The surface this nanobody covers is a mostly helical face of LYR motif-containing protein 2 from Panpulmonata, where aromatic and aliphatic side chains lie among charged ones. All the structures and effects described here come from computation, with no experiment behind them.

Target: MSYKTLKQFILRSEVLKLYRSFLRLSYKVEDKARRKELQYWIRSDFDSNKNHTEEEVIKMAISRGKLSLRELEQTIMIAK

Starting nanobody: QVQLQESGGGLEQAGDSLRLSCAASGLTISTNVMGWFRQAPGKEREFVAYIFPKGRLIYYTNSVKGRFTISRDNAKNTVYLQMNSLKPEDTAVYYCARVGGMSTDSGGLGADYWGQGTQVTVSS

Predicted structure:
Amino acid sequence: MSYKTLKQFILRSEVLKLYRSFLRLSYKVEDKARRKELQYWIRSDFDSNKNHTEEEVIKMAISRGKLSLRELEQTIMIAK
Amino acid sequence: QVQLQESGGGLEQAGDSLRLSCAASGLTISTNVMGWFRQAPGKEREFVAYIFPKGRLIYYTNSVKGRFTISRDNAKNTVYLQMNSLKPEDTAVYYCARVGGMSTDSGGLGADYWGQGTQVTVSS
Repeated sequence: MSYKTLKQFILRSEVLKLYRSFLRLSYKVEDKARRKELQYWIRSDFDSNKNHTEEEVIKMAISRGKLSLRELEQTIMIAK
Repeated sequence: QVQLQESGGGLEQAGDSLRLSCAASGLTISTNVMGWFRQAPGKEREFVAYIFPKGRLIYYTNSVKGRFTISRDNAKNTVYLQMNSLKPEDTAVYYCARVGGMSTDSGGLGADYWGQGTQVTVSS
């Protein structure tokens, strides 16, 4: 984990909370193969964003991730 | 730079079929969730379908289930939307986008890199 300030460290905690929330949501996908594909995407998306060091970029990613979590939950519920 | 180009829109009669294409450049779609969205006049842009990288996980909005099929051709770096049994309420500008969780430019699953859109008009 790379961070340059106390704020980056605190923001990293928020990113990890989002990651965990996405993974928890993925278990609402009943089919194992489809669930694994969702988990693969979640991990890939977080990996591509984990190296940001600019505070404002990290804040934007967190804000967008919270919106995406809500939308993903709604999308999964529609599919049921 | 990333560019998504939608094509295949047109004027159709209710009950007809139409196939939309989304060609990508500067972005490799094989590792991305891709989506189709639409915006009817005076309405908010809404999701139509999502397709995940391996194509096993696909979602549709309820109003198009059973009528529309999203697919991908990773070799051509292209996403498709096959629209069957068209209805007047399907009239909209259709957009293709890359969908990302933390990289978002819309109200959907963080859709970004929006194309210019292609008009689909369905008359009764």

Numbering is sequential along each chain rather than Kabat or IMGT. Initially, the binder's CDR2 lies against target Arg34, Glu37, Leu38, Trp41 and the stretch from Thr75 to Ala79. CDR1 also touches Trp41, while CDR3 reaches target Asp45, Arg64, Ser68 and their neighbours. Each variant is built on the running best and compared with it.

The first variant is p.Gly100Asn/p.Gly101Ile/p.Thr104Gly/p.Gly107Glu, all in CDR3. Gly101 hydrogen-bonds through its backbone to target Asp45 and Ser68, and Thr104 contacts Arg64. Gly100 only grazes the target, and Gly107 makes no stable contact. Under these mutations, predicted affinity goes up sharply, and all four are carried forward. Ile101 keeps the backbone bonds and packs against target Phe22, Trp41, Ile42, Asp45 and Phe46, while the other three new residues hardly engage. Filling that largely hydrophobic pocket is the likeliest explanation, though no mutation is isolated here.

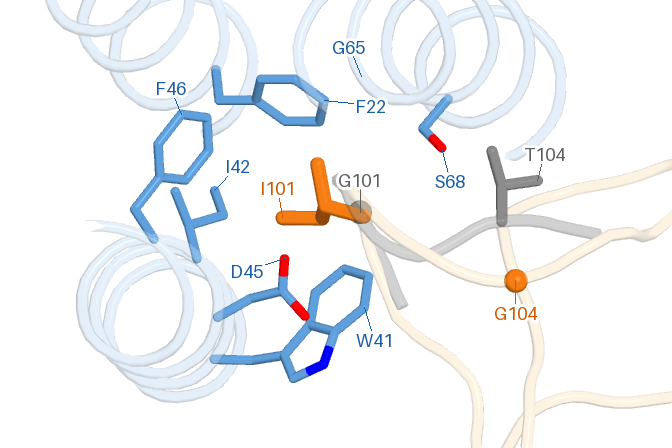
Close-up of p.Gly101Ile/p.Thr104Gly near target Phe22, Trp41, Ile42 and Phe46, with old side chains gray, new ones orange and target residues blue. Dashes in these pictures mark polar contacts in a single prediction; the text follows the consensus of the predictions, so the two can differ.

In p.Ile101Tyr/p.Leu109Phe, aromatics replace that isoleucine and a CDR3 leucine resting on target Trp41, Ser68, Glu71 and Leu72. Following this pair, the target is expected to be bound far worse than by the running best. No reliable binding mode emerges. Tyrosine may be too large or polar for the pocket, but the phenylalanine could also contribute.

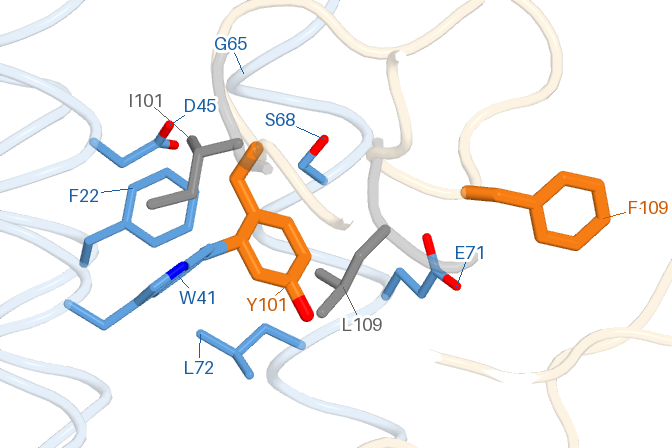
Close-up of p.Ile101Tyr/p.Leu109Phe with target Phe22, Trp41, Glu71 and Leu72.

Next comes p.Tyr50Pro/p.Gly104Trp. In the running best, Tyr50 of CDR2 only brushes target Thr75, and Gly104 brushes Arg64. Our model suggests that the pair severely hinders recognition of the target. It cannot place the binder with confidence. Proline could disrupt the strand leading into CDR2, or tryptophan could crowd CDR3.

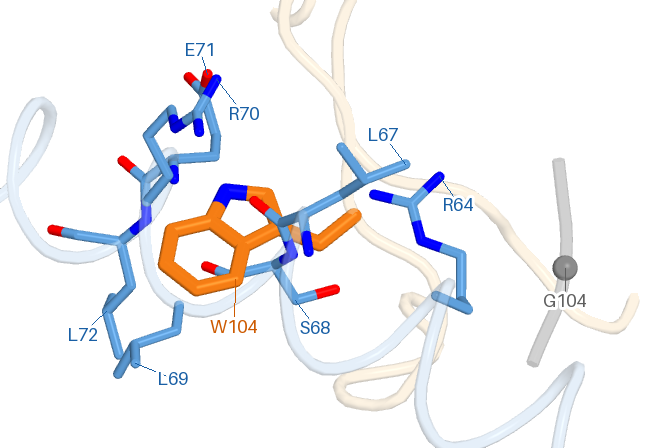
The p.Gly104Trp change near target Arg64, Leu67 and Ser68, with the variant laid onto the earlier pose.

The variant p.Gly55Tyr/p.Tyr59Phe/p.Gly104Pro/p.Gly108Leu alters both loops. Gly55 and Gly108 make backbone hydrogen bonds to target Glu37 and Arg64 respectively, Tyr59 lies on Thr75, Ile76 and Ala79, and Gly104 skims Arg64. For this variant, binding probably deteriorates a great deal. Again there is no trustworthy pose. Glycine permits backbone angles that other residues resist, so losing three may distort the loops.

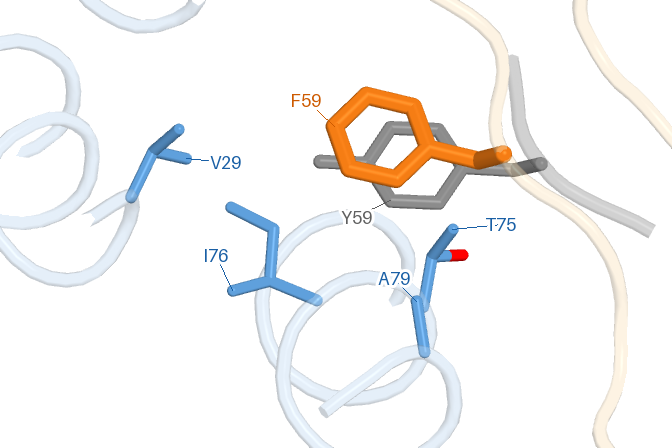
Close-up of p.Tyr59Phe with target Val29, Thr75, Ile76 and Ala79.

The mutation p.Met102Glu replaces a CDR3 side chain that packs against target Phe46, Asn49 and Ala61, while its backbone bonds to Asp45. With it installed, the nanobody is predicted to prove a far inferior binder. It docks differently, with Glu102 against target Val29 and Ala79 and bonded to the backbone of Glu30 and Asp31. The original site presumably disfavors a carboxylate, being partly hydrophobic and next to acidic Asp45.

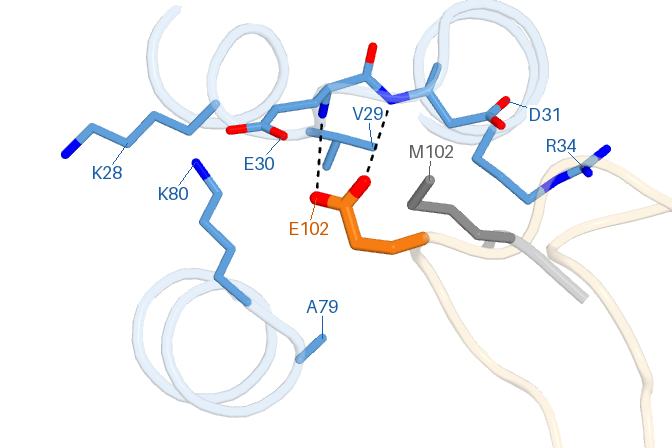
The p.Met102Glu change near target Val29, Glu30, Asp31 and Ala79, with the old binder laid onto the new pose.

With p.Asn100Tyr, the residue changed is one that only skims target Trp41, Asp45 and Ser68. Under this mutation, computed affinity goes down. Tyr100 grazes the same residues plus Arg64, without packing firmly anywhere. The contacts don't explain the decline.

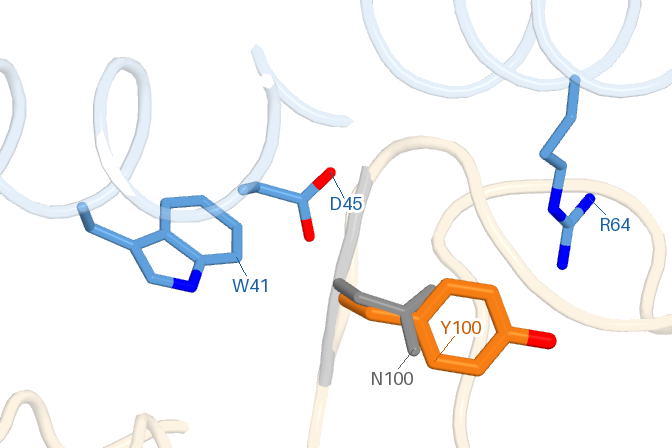
Close-up of p.Asn100Tyr with target Trp41, Asp45 and Arg64.

Over in CDR2, p.Lys54Arg swaps a lysine that lies against target Glu37 and bonds to it through the backbone. Following this mutation, the target should be bound better than by the running best, according to the model, so Arg54 is kept. Its contacts are the same as lysine's. The broad guanidinium group may complement the glutamate better, but no new salt bridge appears to support that.

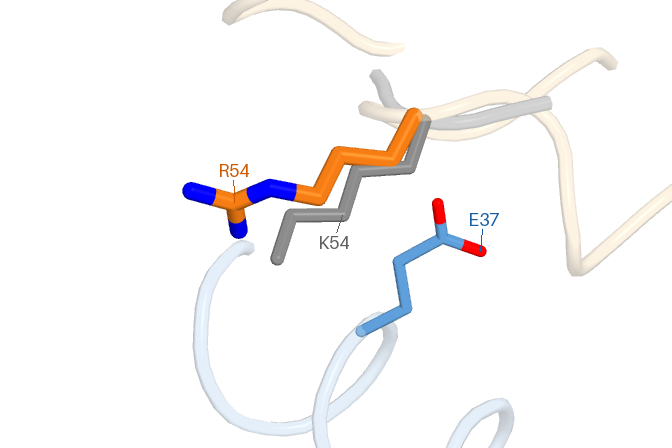
Close-up of p.Lys54Arg with target Glu37.

Back in CDR3, p.Asp105Leu replaces an acid in glancing contact with target Arg64. Our model suggests that this hinders recognition. Leu105 merely brushes target Leu67, although binder Asn100 and Gly108 gain hydrogen bonds to Asp45 and Glu71 respectively. Possibly the aspartate offers a loose attraction to Arg64, which a poorly buried leucine cannot replace.

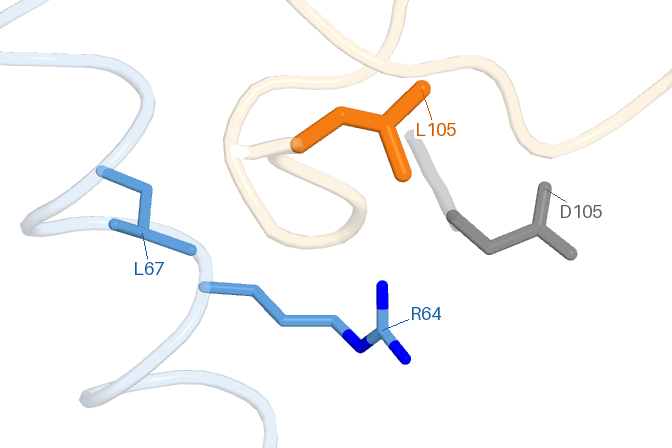
The p.Asp105Leu change near target Arg64 and Leu67, with the old binder laid onto the new pose.

The mutation p.Gly108Ala adds a methyl group where the binder's backbone hydrogen-bonds to target Arg64. For this variant, binding probably deteriorates sharply. Ala108 has no stable contact, and new packing of binder Phe47 on target Thr75 and binder Asn62 on Ile78 does not compensate. The loop likely needs glycine's flexibility or small size here, which also fits the earlier variant containing Leu108.

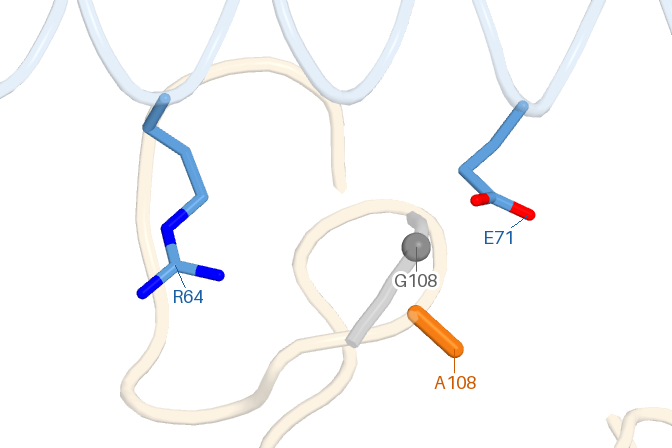
Close-up of p.Gly108Ala with target Arg64 and Glu71.

In p.Leu57Ile/p.Tyr59Lys, both mutations fall in CDR2. Leu57 rests on target Arg34 and Leu38 with a backbone bond to Glu37, and Tyr59 covers Thr75, Ile76 and Ala79. With these installed, the nanobody is expected to be a much inferior binder. The pose changes, putting Ile57 at target Ser68, Glu71 and Leu72, and Lys59 against Trp41 with a salt bridge to Asp45. Either branching at 57 or charge at 59 could have unsettled the original fit.

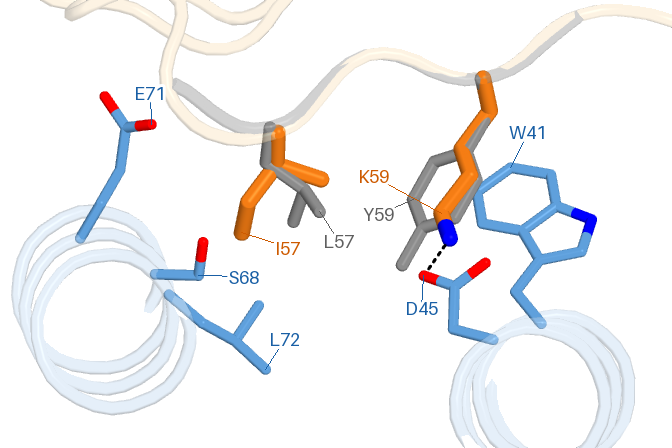
The p.Leu57Ile/p.Tyr59Lys changes near target Trp41, Asp45, Glu71 and Leu72, with the old binder laid onto the new pose.

The pair p.Phe52Val/p.Arg54Lys shrinks a CDR2 residue spanning target Glu37, Leu38 and Trp41, and restores lysine beside Glu37. Under these mutations, predicted affinity drops steeply. Val52 doesn't reach Leu38, and binder Gly55 and Leu57 lose their backbone bonds to Glu37, despite some new packing elsewhere. The ring may brace the loop against this helix, though giving up Arg54 probably contributes to the loss.

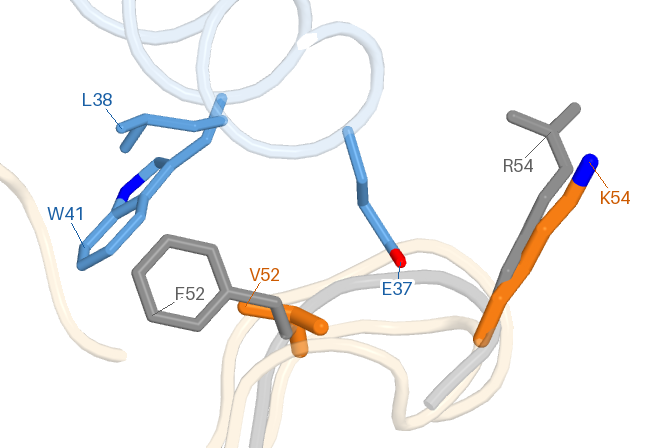
Close-up of p.Phe52Val/p.Arg54Lys with target Glu37, Leu38 and Trp41.

Then p.Leu57Asn puts an amide in place of the leucine on target Arg34 and Leu38. Following this mutation, the target is predicted to be bound far worse than by the running best. Asn57 adds hydrogen bonds to Arg34 and Glu37 but leaves Leu38. Those bonds may not repay the cost of stripping water from polar groups at a spot that suits leucine.

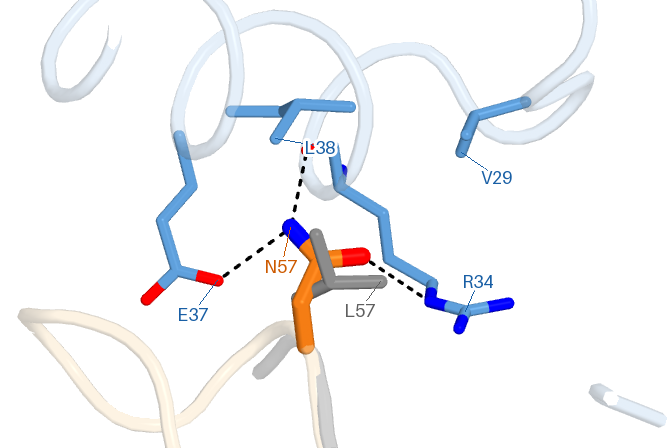
Close-up of p.Leu57Asn with target Arg34, Glu37 and Leu38.

The variant p.Ile101Met/p.Met102Gln changes the residue in the target's Phe22 pocket and its neighbour on Phe46, Asn49 and Ala61. Our model suggests that this greatly hinders recognition. The binder shifts, taking Met101 to target Arg34 and Leu38, and Gln102 to Glu30, Ile76, Ala79 and Lys80. The shift recalls Glu102 and hints that polarity at 102 is unwelcome, but flexible Met101 may also anchor less well.

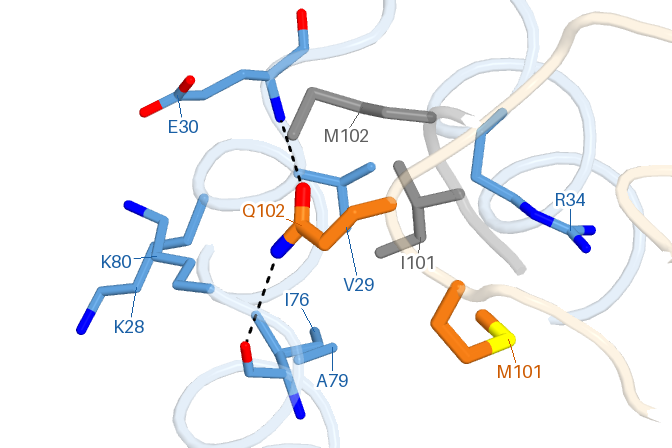
The p.Ile101Met/p.Met102Gln changes near target Glu30, Arg34, Ile76 and Ala79, with the old binder laid onto the new pose.

In p.Val33Leu/p.Met102Phe, one mutation enlarges the CDR1 valine on target Trp41, and the other replaces the methionine on Phe46, Asn49 and Ala61. For this variant, binding probably improves, and both mutations are carried forward. Leu33 stays on Trp41, now joined by binder Pro53. Phe102 retains methionine's packing partners and lies against Asp45, though the backbone bond to it is gone. Larger hydrophobic groups plausibly fill both sites better, but their contributions can't be separated.

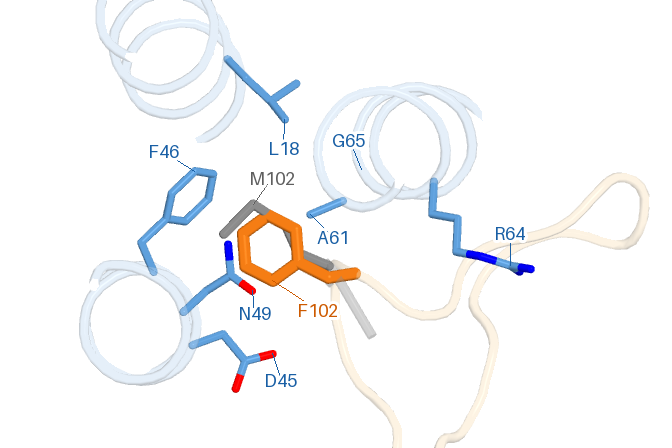
Close-up of p.Met102Phe with target Asp45, Phe46, Asn49 and Ala61.

The pair p.Tyr59Ala/p.Ser106Thr removes the ring covering target Thr75, Ile76 and Ala79 and alters a CDR3 serine that grazes Arg70. With these installed, the nanobody is predicted to be a roughly equivalent binder, and the running best stays. Ala59 keeps only Ala79, Thr106 remains peripheral, and binder Leu57 loses Leu38. Binder Phe47 and Lys65 pick up target Ile78, which may offset the losses. The ring at 59 seems dispensable in this setting.

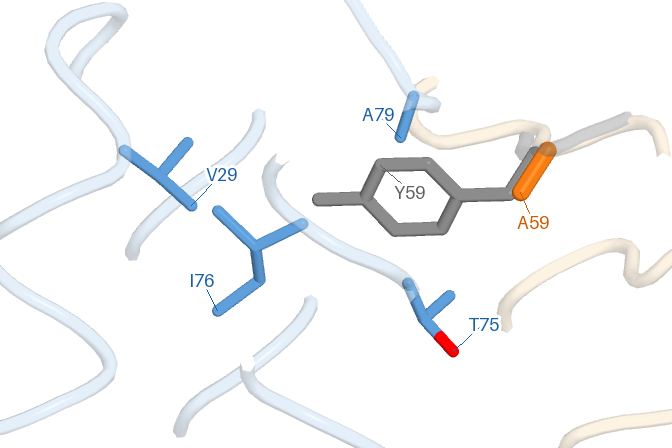
Close-up of p.Tyr59Ala with target Thr75, Ile76 and Ala79.

Consider p.Leu57Phe/p.Asn100Thr/p.Phe102Ser/p.Leu109Phe. Leu57 sits on target Arg34 and Leu38, Asn100 skims Asp45 and Ser68, Phe102 covers the patch around Phe46, and Leu109 meets Ser68, Glu71 and Leu72. Under these mutations, computed affinity falls a long way. Ser102 retains only Ala61 and Phe57 misses Leu38, while Thr100 stays marginal and Phe109 adds Trp41. Lost packing at 102 is a reasonable suspect, though unproven among four changes.

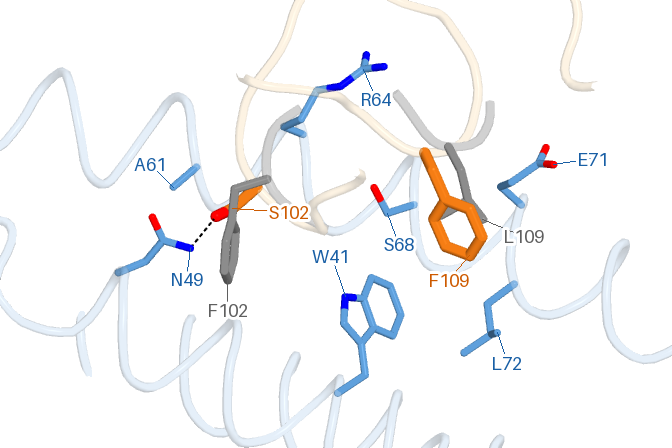
Close-up of p.Phe102Ser/p.Leu109Phe with target Trp41, Asn49, Ala61 and Leu72.

The mutation p.Ile101Leu substitutes an isomer for the residue nestled among target Phe22, Trp41, Ile42, Asp45 and Phe46. Following this change, the target is expected to be bound worse than by the running best. Leu101 has the same neighbours and backbone bonds, so the contacts offer no explanation. Isoleucine's beta branch may fit more snugly or steady the loop.

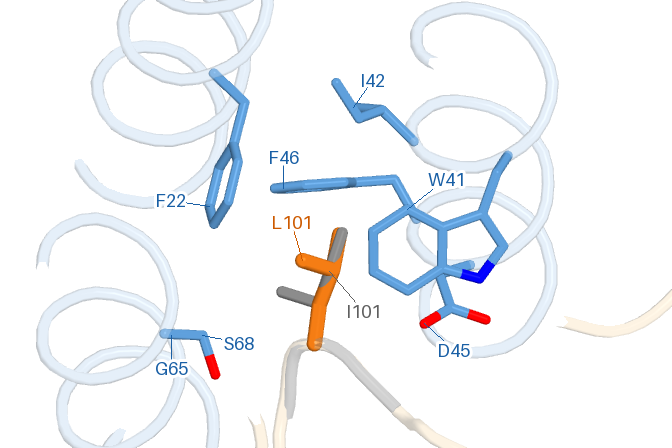
Close-up of p.Ile101Leu with target Phe22, Trp41, Ile42 and Phe46.

The overall best is therefore p.Val33Leu/p.Lys54Arg/p.Gly100Asn/p.Gly101Ile/p.Met102Phe/p.Thr104Gly/p.Gly107Glu. It has a confidently modelled interface and is predicted to bind far better than the starting nanobody.

Final nanobody: QVQLQESGGGLEQAGDSLRLSCAASGLTISTNLMGWFRQAPGKEREFVAYIFPRGRLIYYTNSVKGRFTISRDNAKNTVYLQMNSLKPEDTAVYYCARVNIFSGDSEGLGADYWGQGTQVTVSS

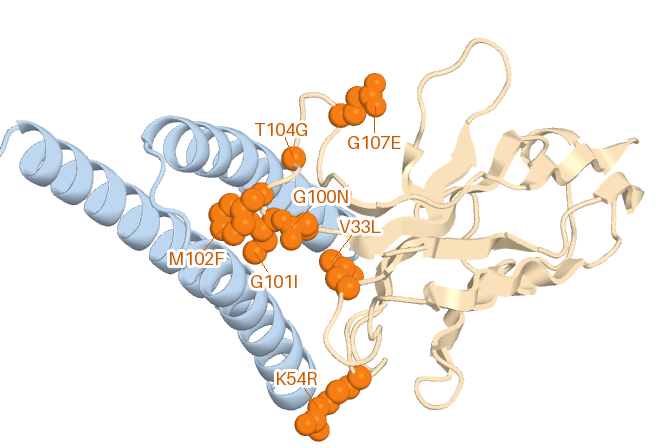
The whole final complex, with the target pale blue, the binder pale orange and side chains that differ from the start as orange spheres.

For this target, the predictions favor a hydrophobic pair in CDR3: isoleucine at 101 in the pocket of target Phe22, Trp41, Ile42 and Phe46, and phenylalanine or methionine at 102 against Phe46, Asn49 and Ala61. Binder Leu33 and Phe52 cover Trp41, Leu57 meets Arg34 and Leu38, and Leu109 lies by Leu72. The CDR2 backbone should keep its hydrogen bonds to target Glu37, with arginine preferred to lysine at 54. Glycine is favored at 108 and aspartate at 105, whereas position 59 appears to tolerate alanine.

The predictions argue against glutamate at 102, asparagine at 57, tyrosine at 100 and leucine at 101. Variants with other polar residues at 102, a smaller residue at 52, or tryptophan or proline at 104 also fare poorly, though that evidence comes only from combined mutations. In these models, extra hydrogen bonds are no substitute for well-fitted hydrophobic side chains and an undisturbed loop shape.